Designing a nanobody against a Methanocorpusculum ThiN domain protein

The target is a thiamine-phosphate synthase ThiN domain-containing protein from Methanocorpusculum, and the sequence shown may be a single domain of it.

Target sequence: MGAGAQSAVLRDLQKAHGKLQDVSRYIIPRDDLAIAYATADAVDKKGVAIARGSSVGFGVDEPIVKTLLTVRRFDPTIRSAACIRYEDDILATAVETLRDVEVYDPEKFPAGISTMDWGIASVCRKGVPLAIANPESSRGPGRICLLGTTPEEVANRILIISQRLTYIDI

Starting nanobody (VHH): EVKLVESGGGLVQPGGSLRLSCAASGSISKLFDMGWYRQTPGKQRDLVADIEKSGSTYYGDSVKGRFTISRDNTKNTVYLQMNSLKPEDTAVYYCYGFRKIGGDYWGQGTQVTVSS

Predicted starting complex, target first:
């Protein structure tokens, strides 16, 4: 993998991250919104870039990286992920918008290892959905993780969910 | 219209302390969550601290253990106690608040400068 491939990943990731500045705070996770983008051949965290706040870079050890790497074992064309807050109304809006959303309970699975999330893997055995969600548990906060081939695709879908949620409350 | 009014910014030496305040006024006196972002020129903003109406808090990794966020729900006011300040804490600090209906609200920002 060459320096040009990583540079293209960073450029596209930063553009998509910039779009997410307009997202409603209501759907932003407690630890702020992060978006990840993997190189085409990524097999570990060295191939995955994350943007969160002012930080952007490869090789970060975060749950979203494990999620994306797990998904990629089932469909390597999926290269981007971003997670939004899990609330009943946010989930309902995501399902309405995307249709293809799967939910799992992390408490029903072992803790996993650094490169494999067993709950995510269980969902993906039936085909990789557009989003995978889990409620809050002893393993961490609830989240709805959107998946896509590019970070722009993922960011655009998050913006749509954000807009639809706001209008429902009028 | 809803207004967020920040106060407490300024110049402080490394190792020093500052206390920021942010009061919400207007028609949204019962905001869901309030908190603080900070931004340096040319960079995206960073989440500093967030406090839910219920009192649950979250802190950015770089400020955890040094900053404390608190909230007075009767006044819809949030406070940020900043201790052990470092030069890298230098930024414009923006208060935010939101509710499910009516969207997000942002203050105009207050400068915090940590300089020896």
């Amino acid at each position: 993998m060459g320096a040009g491939a990583q540079s293209a990943v960073l450029r596209d990731l930063q553009k998509a991250h910039g779009k997410l500045q307009d997202v409603s705070r209501y759907i932003i996770p407690r630890d702020d919104l992060a978006i990840a983008y993997a190189t085409a051949d990524a097999v570990d965290k060295k191939g995955v870039a994350i943007a969160r706040g002012s930080s952007v870079g490869f090789g970060v050890d975060e749950p979203i990286v494990k999620t994306l790497l797990t998904v990629r074992r089932f469909d390597p064309t999926i290269r981007s992920a971003a997670c939004i807050r899990y609330e009943d109304d946010i989930l309902a809006t995501a399902v309405e918008t995307l249709r293809d959303v799967e939910v799992y309970d992390p408490e029903k699975f072992p803790a996993g290892i650094s490169t494999m999330d067993w709950g995510i893997a269980s969902v993906c055995r039936k085909g990789v959905p557009l989003a995978i969600a889990n409620p809050e548990s002893s393993r961490g906060p609830g989240r709805i993780c959107l998946l896509g081939t590019t970070p722009e695709e993922v960011a655009n879908r998050i913006l749509i969910i954000s807009q639809r949620l706001t209008y429902i409350d009028i | 219209e809803v207004k967020l009014v920040e106060s407490g910014g300024g110049l402080v030496q490394p190792g020093g302390s500052l206390r920021l305040s942010c009061a919400a006024s207007g028609s949204i006196s019962k905001l869901f969550d309030m908190g603080w972002y900070r931004q340096t020129p040319g960079k995206q903003r960073d989440l500093v601290a967030d406090i839910e109406k219920s009192g649950s808090t979250y802190y950015g990794d770089s400020v955890k253990g040094r900053f404390t966020i608190s909230r007075d729900n009767t006044k819809n006011t949030v406070y940020l106690q900043m201790n052990s300040l470092k030069p890298e804490d230098t930024a414009v600090y923006y208060c935010y608040g939101f509710r499910k209906i009516g969207g997000d609200y942002w203050g105009q920002g207050t400068q915090v400068t940590v300089s020896s």

Numbering runs sequentially along each chain and follows no antibody scheme. The target site is rich in charge. It includes a stretch of helix and loop carrying Gln21, Ser24, Arg25, Tyr26, Arg30, Asp31 and Asp32, together with Ser54, Arg85, Asp89 and Asp169.

In the starting complex, the binder's CDR3 covers target Ser24 to Tyr26, CDR2 lies against Arg30 and Asp31, and CDR1 reaches Arg85. The framework also takes part, meeting target Gln21, Arg25, Asp32 and Ser54.

Each variant is compared with the parent sequence, meaning the best design up to that point. All structures and binding changes described here are computational predictions, not experimental observations.

Variant 1. With F32Y in CDR1 and K100T in CDR3, predicted affinity is lower. Binder Lys100 originally rests on target Tyr26, while Phe32 has no lasting contact. The variant binds in a different orientation, with both new residues against target Arg73 and Thr100 also against Phe74. Neither mutation can be blamed alone, and the parent stays.

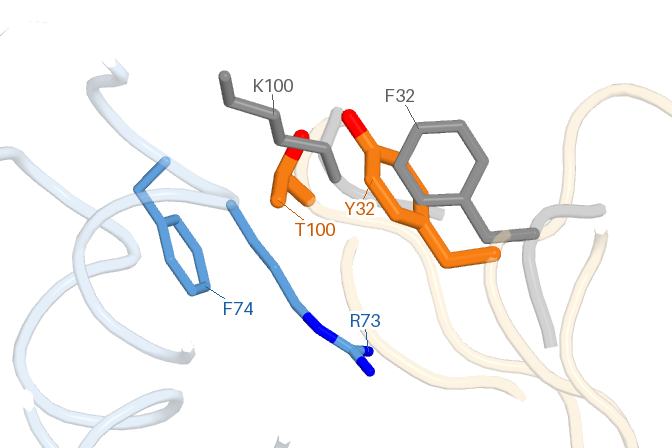
F32Y and K100T near target Arg73 and Phe74, with the old binder overlaid on the new pose, old side chains in gray, new ones in orange and target residues in blue. Each close-up shows one of several predicted models, with close polar atoms joined by dashes; the description keeps to bonds found in a majority of the models.

Variant 2. D104S, in CDR3, leaves the ranking essentially unchanged. Binder Asp104 lies against target Ser24 and Arg25 and hydrogen-bonds to the Arg25 backbone. Serine gives up the packing but keeps the bond, and binder Ser56 gains a hydrogen bond to target Arg30. A small polar residue seems sufficient here, but the mutation is not kept.

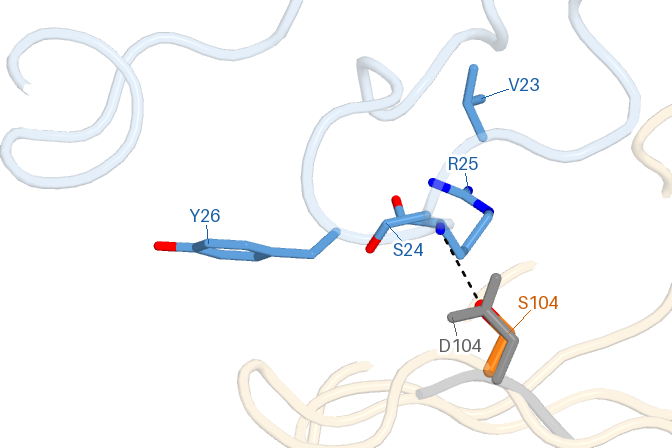
D104S beside target Val23, Ser24, Arg25 and Tyr26.

Variant 3. Y58T in CDR2, combined with K100S, is predicted to weaken binding greatly. In the parent, Tyr58 leans on target Arg30 and Asp31, and Lys100 on target Tyr26. Shortening both side chains may remove too much contact, but the variant has no reliably modelled complex in which to check this.

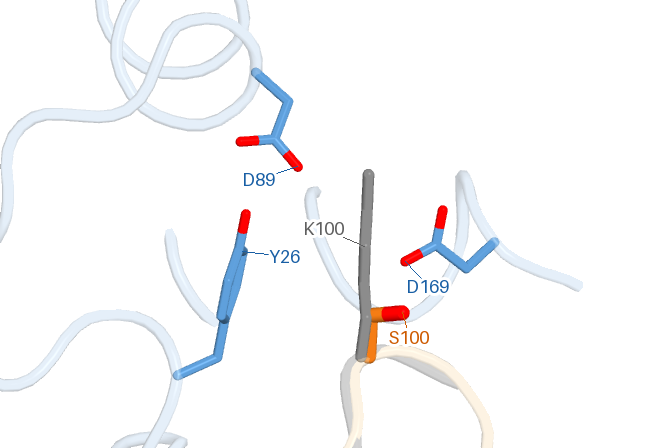
K100S overlaid on the parent's pose, near target Tyr26, Asp89 and Asp169.

Variant 4. F98L, in CDR3, ranks worse. Leucine touches target Arg25 and Tyr26 as phenylalanine does, and binder Asp104 even adds a hydrogen bond to target Ser24, so the contacts do not explain the drop. A flat ring may simply fit arginine and tyrosine better than a branched chain can.

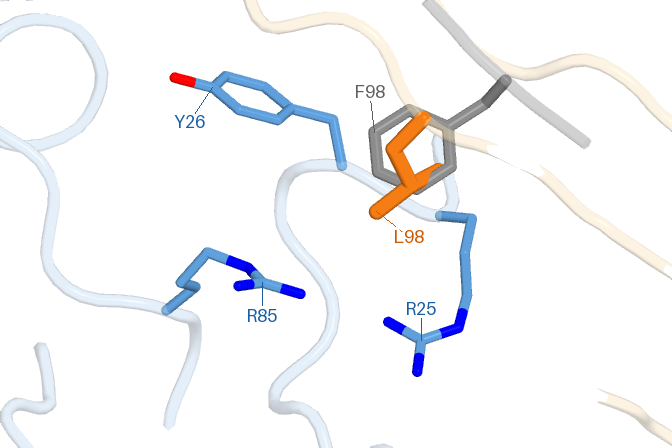
F98L with target Arg25, Tyr26 and Arg85.

Variant 5. D104G gives a much lower predicted affinity, and the binder cannot be placed with confidence. Glycine has no side chain to bond to the backbone of target Arg25, and it makes a loop more flexible. Either effect could explain why serine is tolerated and glycine is not.

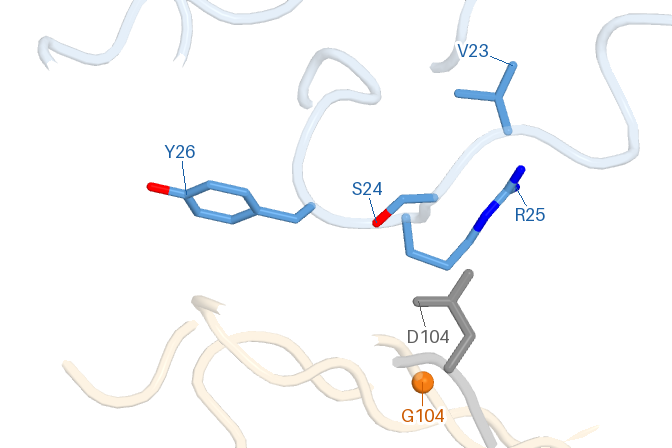
D104G overlaid on the parent's pose, beside target Val23 to Tyr26.

Variant 6. Together, F98M and D104A rank far worse. No dependable binding mode emerges. The pair removes both the ring on target Arg25 and Tyr26 and the polar group that bonds to the Arg25 backbone. The loss agrees with variants 4 and 5, although it cannot be divided between these mutations.

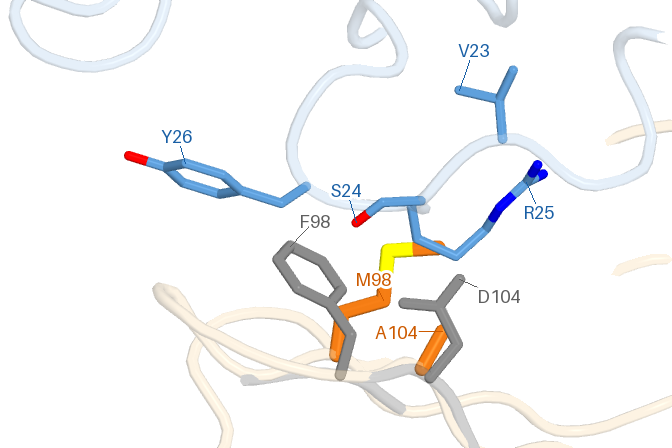
F98M and D104A overlaid on the parent's pose, beside target Ser24, Arg25 and Tyr26.

Variant 7. The CDR2 pair S56R and Y58F is predicted to weaken binding sharply. In the parent, Ser56 grazes target Arg30, and Tyr58 contacts target Arg30 and Asp31. A new arginine might be repelled by Arg30, but the variant's placement is uncertain and the missing tyrosine hydroxyl could also matter.

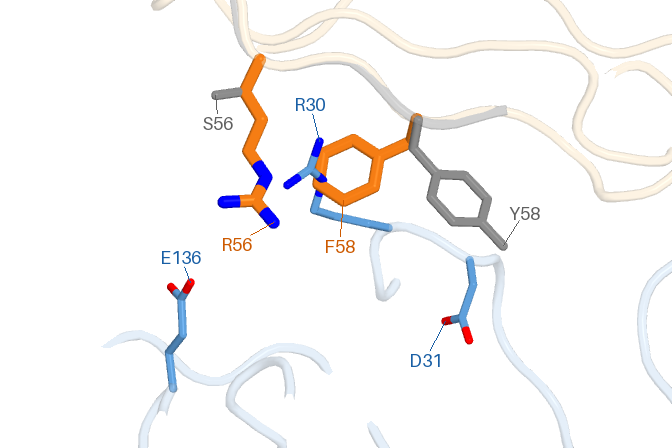
S56R and Y58F overlaid on the parent's pose, near target Arg30, Asp31 and Glu136.

Variant 8. I101V, in CDR3, makes little difference to predicted affinity. Isoleucine sits against target Asp169, whereas the smaller valine only brushes Asp89 and Leu165. Binder Phe32 meanwhile settles on target Tyr26, perhaps compensating. The starting design is still the parent sequence.

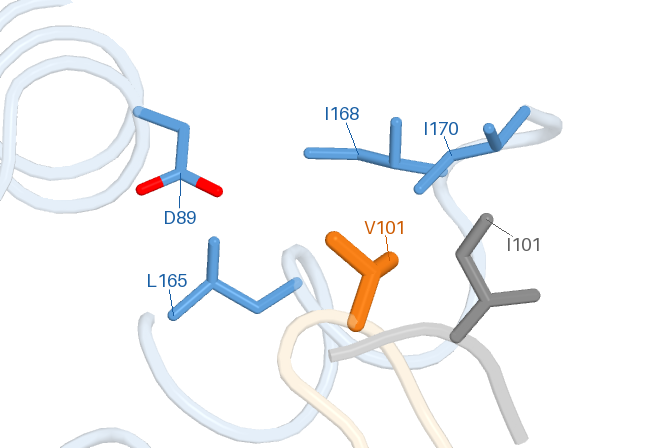
I101V near target Asp89, Leu165, Ile168 and Ile170, with the old binder overlaid on the new pose.

Variant 9. With D33N in CDR1 and Y58A, predicted affinity is higher. Binder Asp33 loses its salt bridge to target Arg85, and the asparagine only skims target Arg30. Ala58 keeps tyrosine's contact with Arg30 but not with Asp31. Elsewhere, binder Phe32 gains contact with target Tyr26, and binder Gln44 leaves target His17. These changes, mostly losses, do not readily explain the gain or say which mutation supplies it. Both enter the parent sequence.

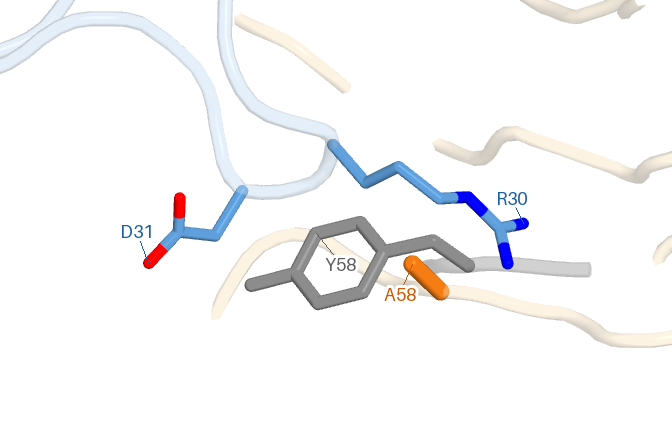
Y58A beside target Arg30 and Asp31.

Variant 10. E52D in CDR2, together with I101Y, is predicted to strengthen binding. The shorter acid at position 52 retains its packing and salt bridge with target Arg30. Ile101 in this parent touches target Tyr26 and Asp169; tyrosine keeps the Asp169 contact and, being a hydrogen-bond donor, also bonds to Asp89. Binder Phe32 now reaches target Arg85 as well. Both mutations are carried forward.

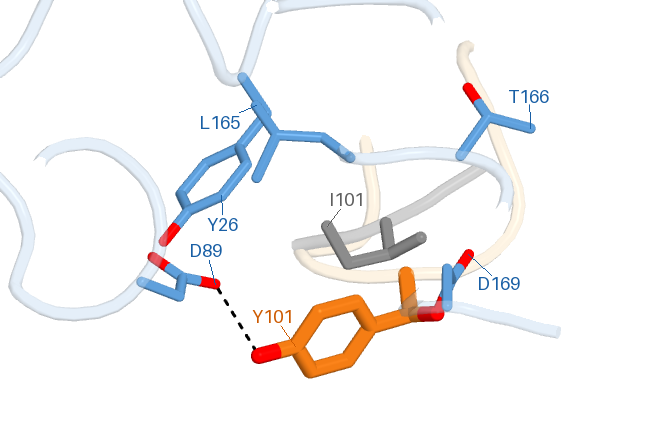
I101Y among target Tyr26, Asp89, Leu165, Thr166 and Asp169.

Variant 11. The reversion Y101I ranks about level with the parent. The bond to target Asp89 and the contact with Asp169 disappear, leaving isoleucine in marginal contact with target Thr166. This suggests that the previous gain owes more to E52D than to the new hydrogen bond. The parent keeps Tyr101.

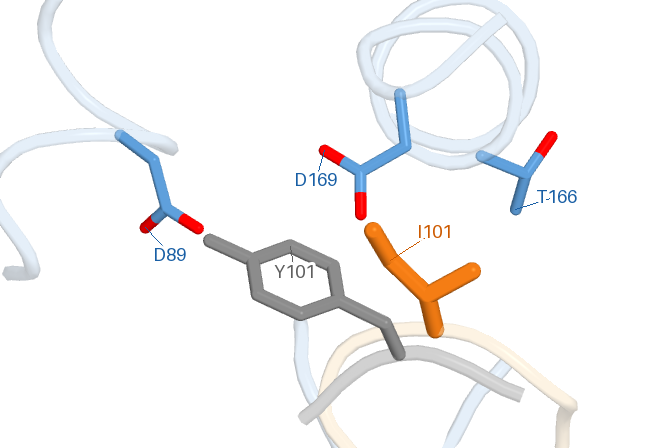
Y101I near target Asp89, Thr166 and Asp169.

Variant 12. Predicted affinity is far lower with F32R and the CDR2 mutation T57Y. The parent's Phe32 lies against target Tyr26 and Arg85, while Thr57 hardly reaches target Arg30. Positive charge near Arg85 or added bulk at position 57 could be responsible, but the modelled complex is too uncertain to decide.

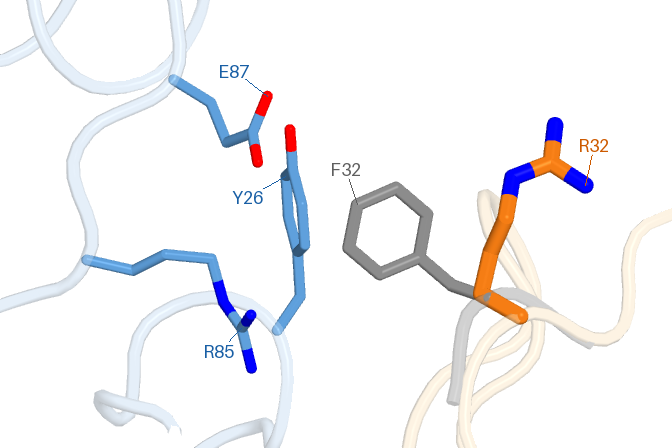
F32R overlaid on the parent's pose, near target Tyr26, Arg85 and Glu87.

Variant 13. N33E with A58Q ranks much worse. Glu33 forms salt bridges with target Arg30 and Arg85, which asparagine only grazes, and Gln58 adds a hydrogen bond to the Arg30 backbone. However, the binder shifts, so that its Tyr37 loses target Asp32 and its Lys43 loses target Ser54. Attractive local pairings apparently come at the expense of framework contacts.

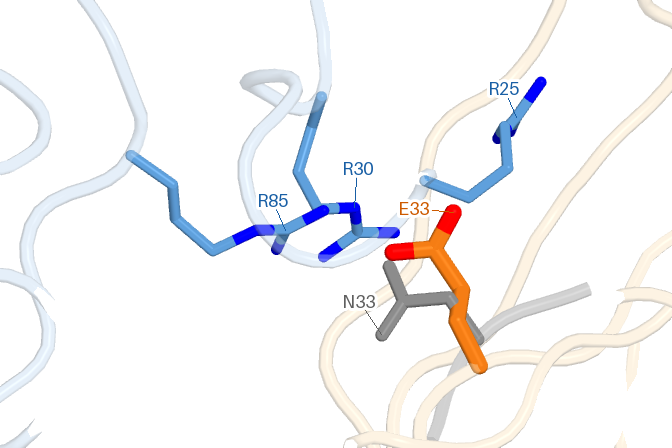
N33E with target Arg25, Arg30 and Arg85.

Variant 14. D104H is predicted to weaken binding severely, leaving no well-defined complex. Histidine is polar, but its ring may be too large to take aspartate's place against target Ser24 and the Arg25 backbone. Size as well as hydrogen bonding seems to matter here.

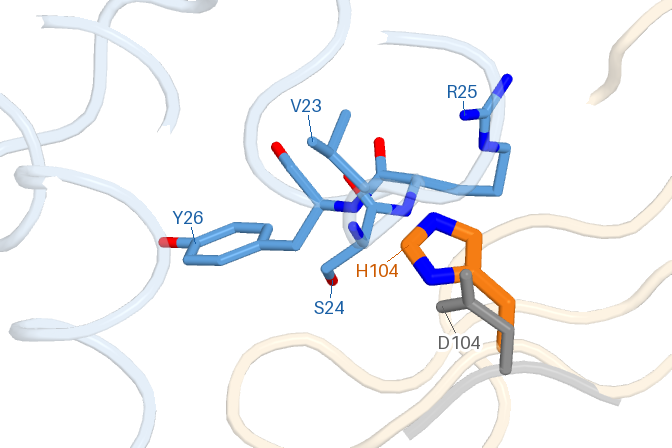
D104H overlaid on the parent's pose, beside target Val23 to Tyr26.

Variant 15. N33Q ranks better. Asparagine makes only glancing contact with target Arg30 and Arg85, whereas glutamine, one methylene longer, hydrogen-bonds to Arg85. That reach plausibly outweighs the loss of binder Phe32's contact with Arg85 and of binder Asp50's backbone bond to Arg30. The gain belongs to this mutation alone, and it joins the parent sequence.

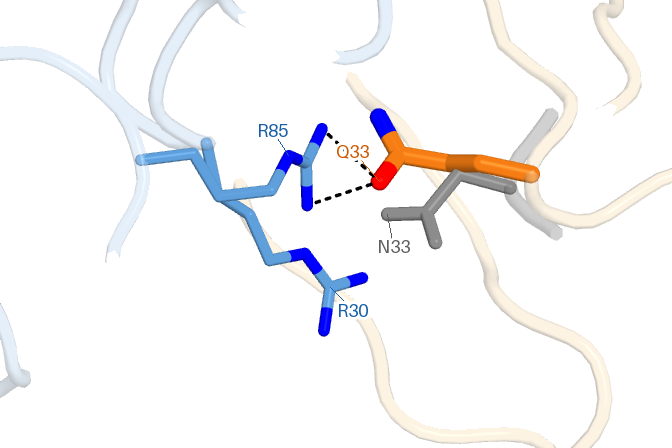
N33Q beside target Arg30 and Arg85.

Variant 16. A58W and K100G give a far lower predicted affinity. Tryptophan touches target Arg30 as alanine does, but glycine gives up lysine's contact with target Tyr26 and merely skirts Leu165 to Ile168. The binder shifts and finds other contacts with Tyr26 and Arg30, while its Tyr37 loses hydrogen bonds to target Arg25 and Asp32 and its Lys43 leaves target Ser54. As in variant 13, displacing the framework is a likely cost, and the parent is retained.

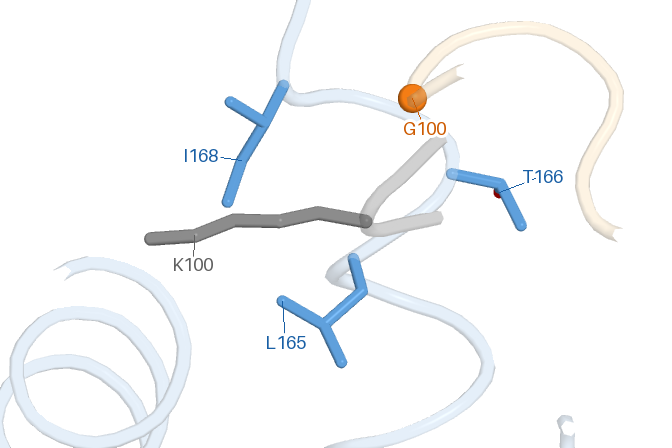
K100G near target Leu165, Thr166 and Ile168, with the old binder overlaid on the new pose.

The best design is variant 15, which differs from the start by D33Q, E52D, Y58A and I101Y. It ranks far better than the starting nanobody, and its interface is predicted with confidence.

Final sequence: EVKLVESGGGLVQPGGSLRLSCAASGSISKLFQMGWYRQTPGKQRDLVADIDKSGSTAYGDSVKGRFTISRDNTKNTVYLQMNSLKPEDTAVYYCYGFRKYGGDYWGQGTQVTVSS

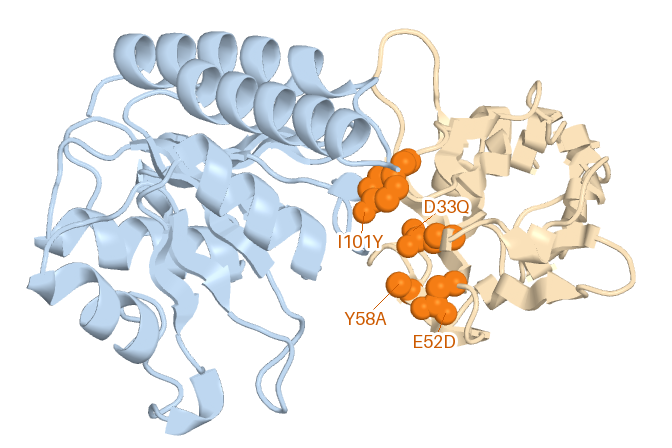
The whole final complex, with the target in pale blue, the binder in pale orange and side chains that differ from the start as orange spheres.

The predictions favor a binder that covers target Arg25 and Tyr26. Binder Tyr37, Tyr96, Phe98, Asp104 and Trp106 surround the arginine, while Phe32, Phe98 and Lys100 meet the tyrosine. Position 98 does best with its aromatic ring, and position 104 with a small hydrogen-bonding residue, aspartate or serine.

Around target Arg30, the favored design has aspartates at binder positions 50 and 52, serine at 56 and alanine at 58. Target Arg85 is well served by a neutral glutamine at binder position 33. Position 101 is permissive, accepting isoleucine, valine or tyrosine.

The predictions argue against glycine or histidine at 104 and leucine at 98. Replacing Lys100, putting glutamate at 33, or adding arginine at 32 or 56 also looks risky, although that evidence comes only from paired mutations. New salt bridges and hydrogen bonds appear to be a poor trade when they pull framework Tyr37 and Lys43 away from target Asp32 and Ser54.